The starting design is a 74-residue helical minibinder aimed at a PadR-like family transcriptional regulator from Thomasclavelia.

Target: MLNKNNLYKLEMLLLGILIKQDCYGYEITKLIKNYSNDLIVIKDGTMHLILYKLLDERFISCYDKVVARKVRVYYHIEPAGIDKFKSMVIDFDNMLKGINNITAIIHMNNKKDEKLSIIDNKFVFYNTPLR

Starting binder: PSDEEFEELMEGMREAMEKVKEKLKAGEFKSEEDLYDALQDTIQSQVRKAEKMGFSQERVLELHRLFAELEDRF

Predicted complex (target, then binder):
Amino acid sequence: MLNKNNLYKLEMLLLGILIKQDCYGYEITKLIKNYSNDLIVIKDGTMHLILYKLLDERFISCYDKVVARKVRVYYHIEPAGIDKFKSMVIDFDNMLKGINNITAIIHMNNKKDEKLSIIDNKFVFYNTPLR
Amino acid sequence: PSDEEFEELMEGMREAMEKVKEKLKAGEFKSEEDLYDALQDTIQSQVRKAEKMGFSQERVLELHRLFAELEDRF
């Protein structure tokens, strides 16, 4: 069974949001939802768990800020967190390249002589770099 | 800090979350942000208590896991 931890890490997404700007937690969940076109929705409890782990690992820090007469906890990414994010993106990109290579090999084997195609549209053939 | 004190802290979390859940069911939150603020107040209050009492990082993680689990039941 595929779950979201097998395809991407929520830590990577949270760190990525904080690279752009310091945020309080409500903003983080809304930005992830908006940037993913509603495909990724994180519950507040899950987000707080991950933020606590990132704080403990010192990839982020937090501070209080008064906004509209309310004290809110804002999160800030630290240099170590930026380095962690970059590493996670590289690992994720490499995993995606590996997956794409596998699917491209499957499609290339079905289209060996360029005349063979899947008429029922079960596969999408494209000119791959594998030739 | 004792296991009994931690169990009291966890029970306090369950009670506070149940109150938030009842308010949600009654339609008493004006916005998603108001719900977020209530949830944030709940977890921060319990975490601050745990830290003041000297509970370990691993115990504080247990509080966060309980919080996430309770929210999943909303």

The binder's second helix lies against target Tyr24, Tyr26, Asp44 and His48, with acidic side chains reaching target Lys30, Lys70 and Arg72. Its third helix follows the target helix from Asp44 to Asp56. All structures and binding effects here are computed, not measured. Each step mutates the binder's parent sequence, meaning the best design so far.

## Step 1: positions 33, 41 and 72

Can a variant with tryptophan in place of Glu33 and glutamate in place of both Asp41 and Asp72 out-bind the parent sequence? Glu33 touches target Tyr24 and Tyr26 and pairs with Arg72. Binder Asp72 pairs with target Lys43, while Asp41 has no steady partner.

No, it is predicted to fall short. Trp33 lies against the target, but both salt bridges disappear, which may outweigh that packing.

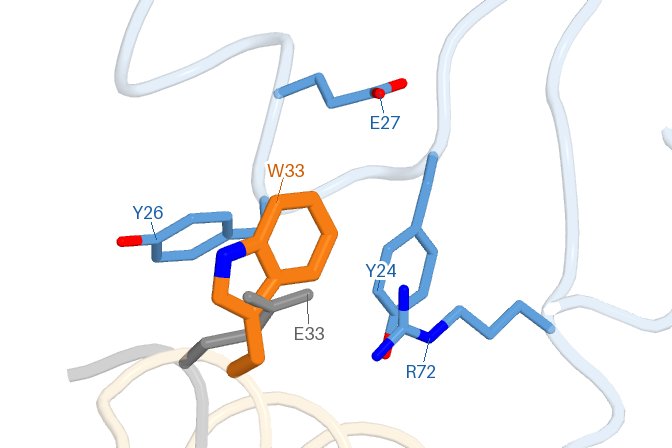
Tryptophan in place of Glu33 near target Tyr24, Tyr26, Glu27 and Arg72, with the old side chain gray, the new orange and target residues blue. The close-ups each come from a single predicted structure, whose polar contacts are dashed; the description keeps to bonds found in a majority of the models.

## Step 2: position 24

What does phenylalanine in place of Leu24, a first-helix residue with no steady target contact, do to the interaction?

It loosens the modelled interaction. Phe24 also stays off the target, so contacts do not explain the loss.

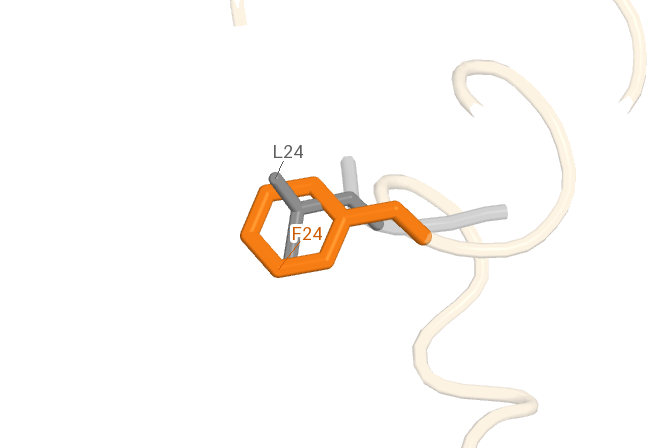
Phenylalanine in place of Leu24, with no target residue close enough to draw.

## Step 3: positions 60 and 65

Val60 rests on target Tyr52, and Arg65 on target Leu49. Is methionine in place of Val60, with tyrosine in place of Arg65, a gain, loss or wash?

A predicted wash. Both keep the same partners, suggesting some freedom in side-chain shape here.

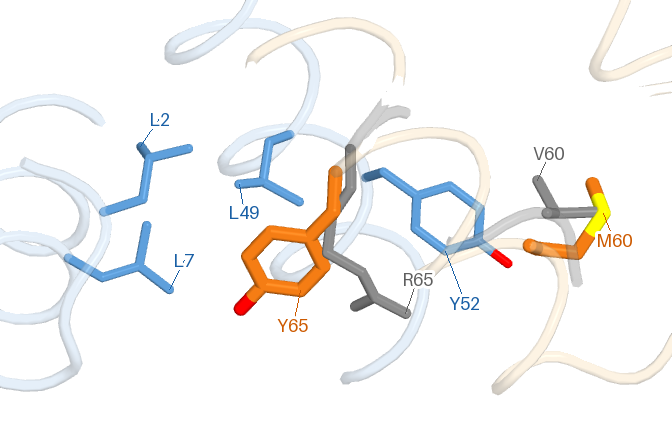
Methionine in place of Val60 and tyrosine in place of Arg65, with target Leu2, Leu7, Leu49 and Tyr52.

## Step 4: position 60

How would binding shift with glutamate in place of Val60, against target Tyr52?

It is expected to weaken. Glu60 adds a hydrogen bond to Tyr52, but binder Leu39 and Ile43 lose their target contacts. A charge probably suits this aromatic surface less than a nonpolar group does.

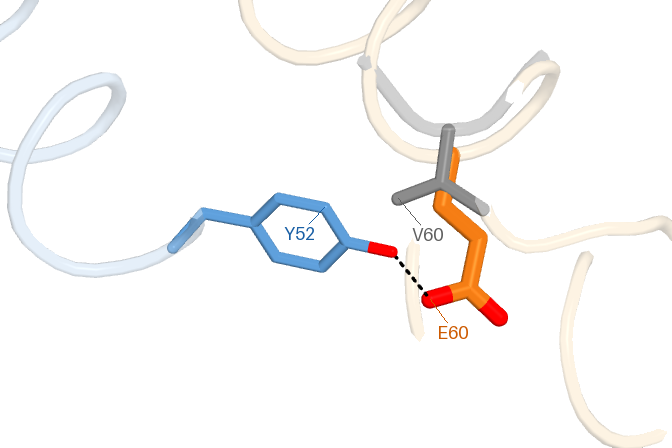
Glutamate in place of Val60 beside target Tyr52.

## Step 5: positions 33 and 37

Glu33 pairs with target Arg72, and Asp37 with target Lys70 and Arg72. Is asparagine in place of Glu33, with arginine in place of Asp37, a good or bad idea for binding?

A bad idea: predicted binding drops sharply, and no reliable bound arrangement emerges. Removing two negative charges and adding a positive one beside this basic patch plausibly causes repulsion.

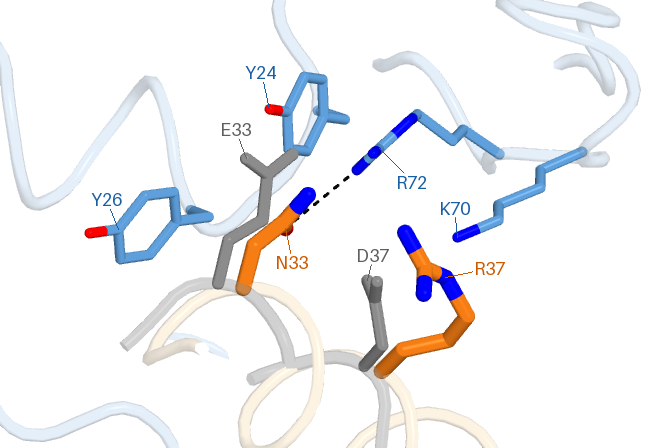
Asparagine in place of Glu33 and arginine in place of Asp37, with target Tyr24, Tyr26, Lys70 and Arg72.

## Step 6: position 36

Tyr36 nestles among target Tyr24, Gly25, Tyr26, Asp44, Met47 and His48. Is binding weaker or stronger with methionine in place of Tyr36?

Much weaker, by prediction. Of those partners, Met36 retains only Tyr26 and Asp44. A slender, flexible chain apparently cannot fill the space of a broad ring.

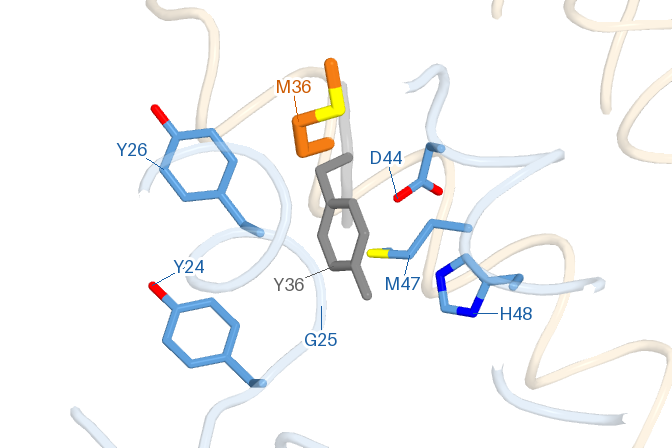
Methionine in place of Tyr36 among target Tyr24, Gly25, Tyr26, Asp44, Met47 and His48.

## Step 7: positions 33, 65 and 68

Can methionine in place of Glu33, phenylalanine in place of Arg65 and glycine in place of Ala68 beat the parent sequence? The old residues meet target Arg72 and its neighboring tyrosines, Leu49 and Gly45, respectively.

No, predicted binding falls far short. Met33 keeps packing but loses the polar bonds, Phe65 leaves Leu49, and Gly68 only grazes Gly45. Glycine may also destabilize the helix, though no single mutation can be blamed.

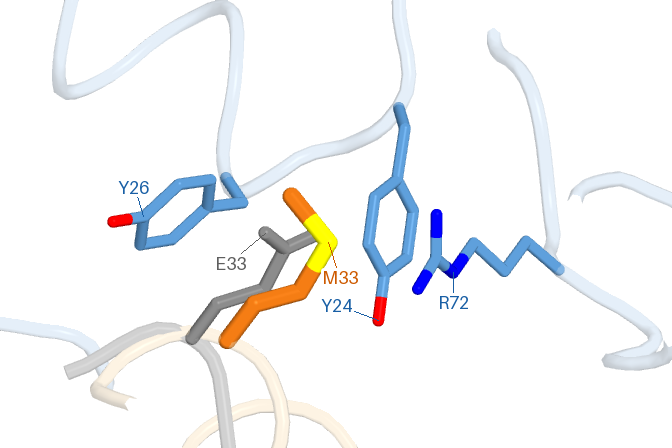
Methionine in place of Glu33 near target Tyr24, Tyr26 and Arg72.

## Step 8: position 40

Gln40 hydrogen-bonds to target His48. What does glutamate in place of Gln40 do to the interaction?

It tightens the predicted interaction. The hydrogen bond remains, and a carboxylate may be a better partner for histidine, although no new contact accounts for the gain. Glu40 joins the parent sequence.

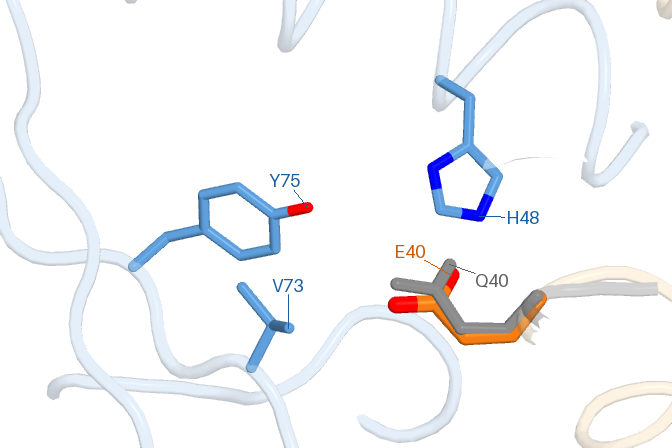
Glutamate in place of Gln40 near target His48, Val73 and Tyr75.

## Step 9: positions 32, 64 and 71

Glu32 now only brushes target Tyr26, and His64 lies on target His48, Leu49 and Tyr52. Glu71 bonds to the backbone of target Asp44 and Gly45, close to Asp44's negative charge. Are aspartate in place of Glu32, tyrosine in place of His64 and aspartate in place of Glu71 together a gain, loss or wash?

A computed gain, and all three carry forward. Asp32 settles on Tyr26, and Tyr64 covers the same partners with a larger ring. The shorter Asp71 keeps its hydrogen bonds, adds one to target Lys43 through backbone, and avoids the like-charge approach. Any of these could help, even as Glu40 loses its hydrogen bond.

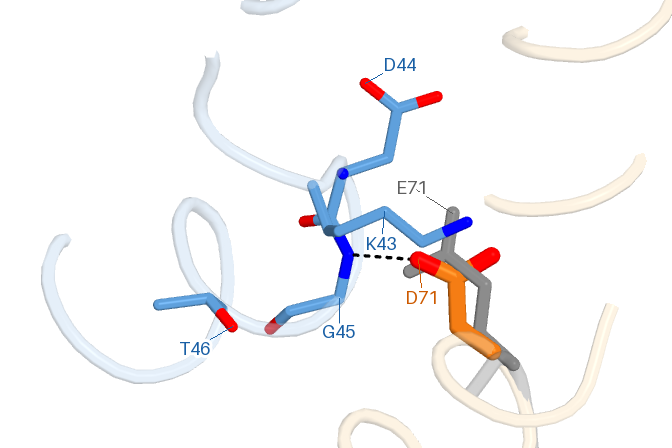
Aspartate in place of Glu71 beside target Lys43, Asp44, Gly45 and Thr46.

## Step 10: positions 43 and 60

Ile43 now has no steady partner, and Val60 rests on target Tyr52. How would binding shift with leucine in place of both?

It is not expected to shift. Leu60 keeps Tyr52 and Leu43 reaches target His48, but binder Leu39 slips off target Asp44, perhaps an even trade.

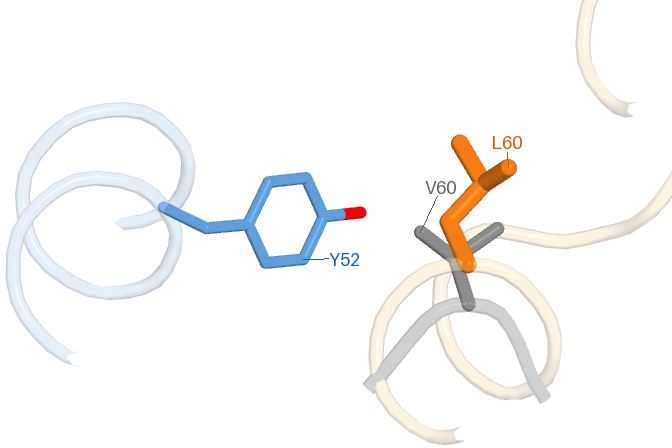
Leucine in place of Val60 beside target Tyr52.

## Step 11: positions 36, 40 and 57

Tyr36 sits in its pocket, hydrogen-bonded to target Gly25's backbone. Glu40 touches target His48, and Gln57 bonds to target Asp56. Are phenylalanine in place of Tyr36, arginine in place of Glu40 and serine in place of Gln57 a good or bad idea?

A bad idea, with far weaker predicted binding and no trustworthy placement on the target. The missing hydroxyl and the reversed charge are both plausible causes.

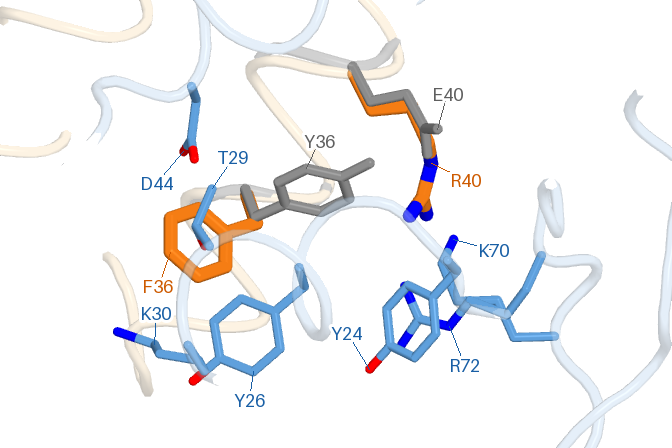
Phenylalanine in place of Tyr36 and arginine in place of Glu40, laid onto the earlier design's pose, near target Tyr24, Tyr26, Asp44 and Arg72.

## Step 12: positions 57 and 65

Gln57 bonds to target Asp56, while Arg65 touches target Leu49 near the like-charged Lys53. Is binding weaker or stronger with serine in place of Gln57 and glutamine in place of Arg65?

Neither, by prediction. Ser57 loses the hydrogen bond, and Gln65 keeps Leu49 without the repulsion. The effects may be small or may cancel. Either way, serine seems an unlikely main cause of the previous loss.

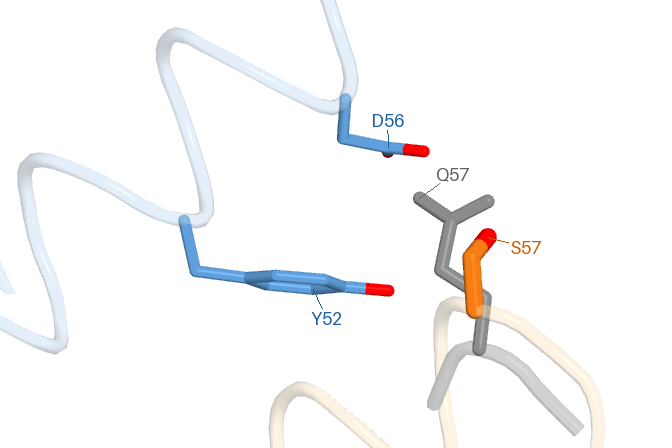
Serine in place of Gln57 near target Tyr52 and Asp56.

## Step 13: position 33

Can proline in place of Glu33, which meets target Tyr24, Tyr26 and Arg72, out-bind the parent sequence?

No, it falls short in the model. Pro33 retains only Tyr26, and binder Tyr36 shifts its contacts. Losing polar bonds without compensation may matter, as may proline's rigid backbone.

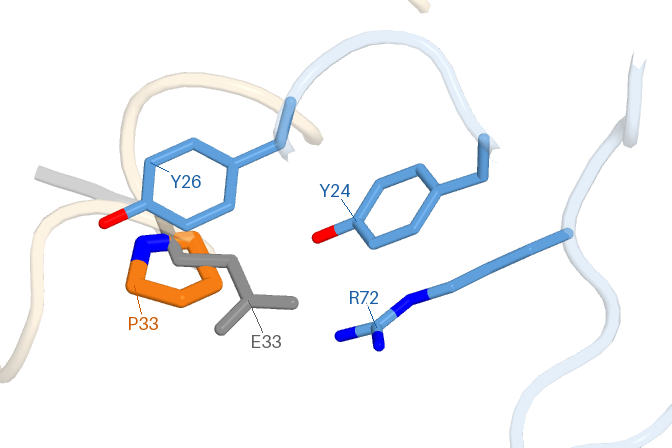
Proline in place of Glu33 near target Tyr24, Tyr26 and Arg72.

## Step 14: positions 21 and 32

Lys21 has no steady target contact, and Asp32 rests on target Tyr26. What do leucine in place of Lys21 and glutamate in place of Asp32 do to the interaction?

They are predicted to loosen it. Glu32 trades Tyr26 for a salt bridge with target Lys30, while Leu21 stays off the target. The shorter acid may fit better, but the two mutations cannot be separated.

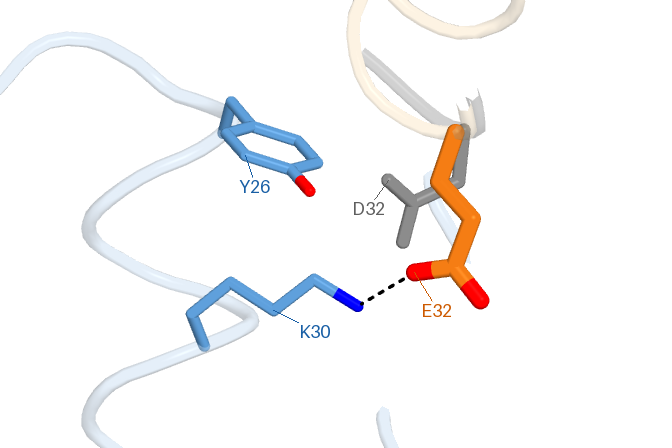
Glutamate in place of Asp32 near target Tyr26 and Lys30.

## Step 15: positions 33 and 44

Glu33 still meets target Tyr24, Tyr26 and Arg72, while Gln44 has no steady partner. Is leucine in place of Glu33, with phenylalanine in place of Gln44, a gain, loss or wash?

A predicted gain, and both enter the parent sequence. Leu33 keeps only Tyr26, while Phe44 reaches target His48 and Val73. The added nonpolar packing may repay the lost polar bonds, though neither mutation is tested alone.

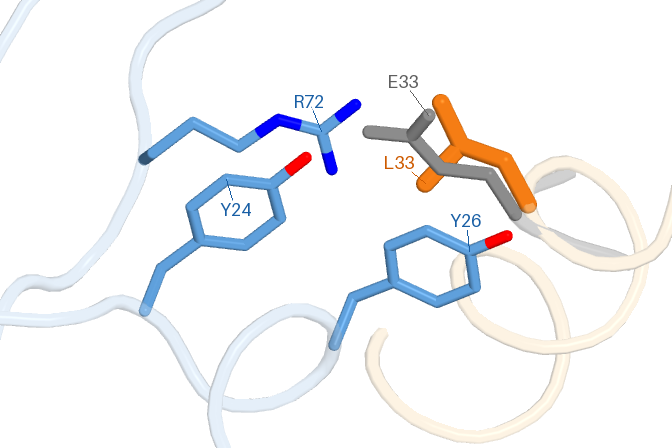
Leucine in place of Glu33 near target Tyr24, Tyr26 and Arg72.

## Step 16: position 67

Phe67 lies on target Gly45 and His48. How would binding shift with histidine in place of Phe67?

Predicted binding holds steady, so the parent sequence stays. His67 only skims Gly45, suggesting that the phenylalanine's contacts contribute little.

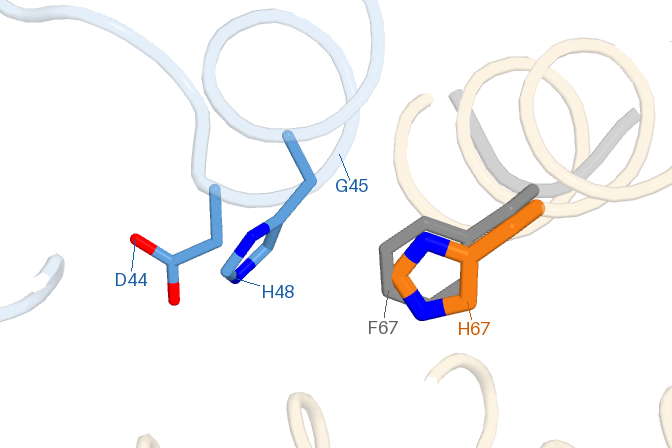
Histidine in place of Phe67 near target Asp44, Gly45 and His48.

## What this target wants

The best design comes from step 15 and carries Asp32, Leu33, Glu40, Phe44, Tyr64 and Asp71. It is predicted to bind far better than the start, with a confidently modelled interface.

Final binder: PSDEEFEELMEGMREAMEKVKEKLKAGEFKSDLDLYDALEDTIFSQVRKAEKMGFSQERVLELYRLFAELDDRF

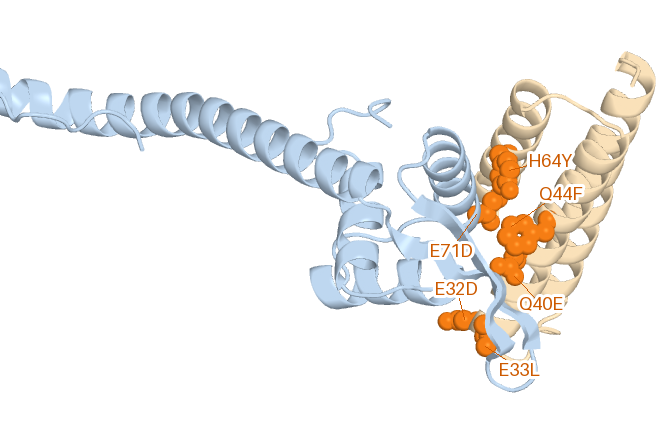
The final complex, with the target pale blue, the binder pale orange and side chains that differ from the start as orange spheres.

On the binder's second helix, the predictions favor tyrosine at 36, among target Gly25, Tyr26, Asp44 and His48, with acids at 37 and 40. They favor Asp32 and Leu33 against target Tyr26 and Phe44 against target His48 and Val73, although these arrive in combinations.

On the third helix, they favor nonpolar residues at 60 against target Tyr52, and Tyr64 across target His48, Leu49 and Tyr52 together with Asp71 at the backbone of target Asp44 and Gly45. Positions 57, 65 and 67 appear more tolerant.

The predictions disfavor methionine at 36, glutamate at 60, proline at 33 and phenylalanine at 24. Arginine at 37 or 40 and glycine at 68 also look risky, though each appears only alongside other mutations.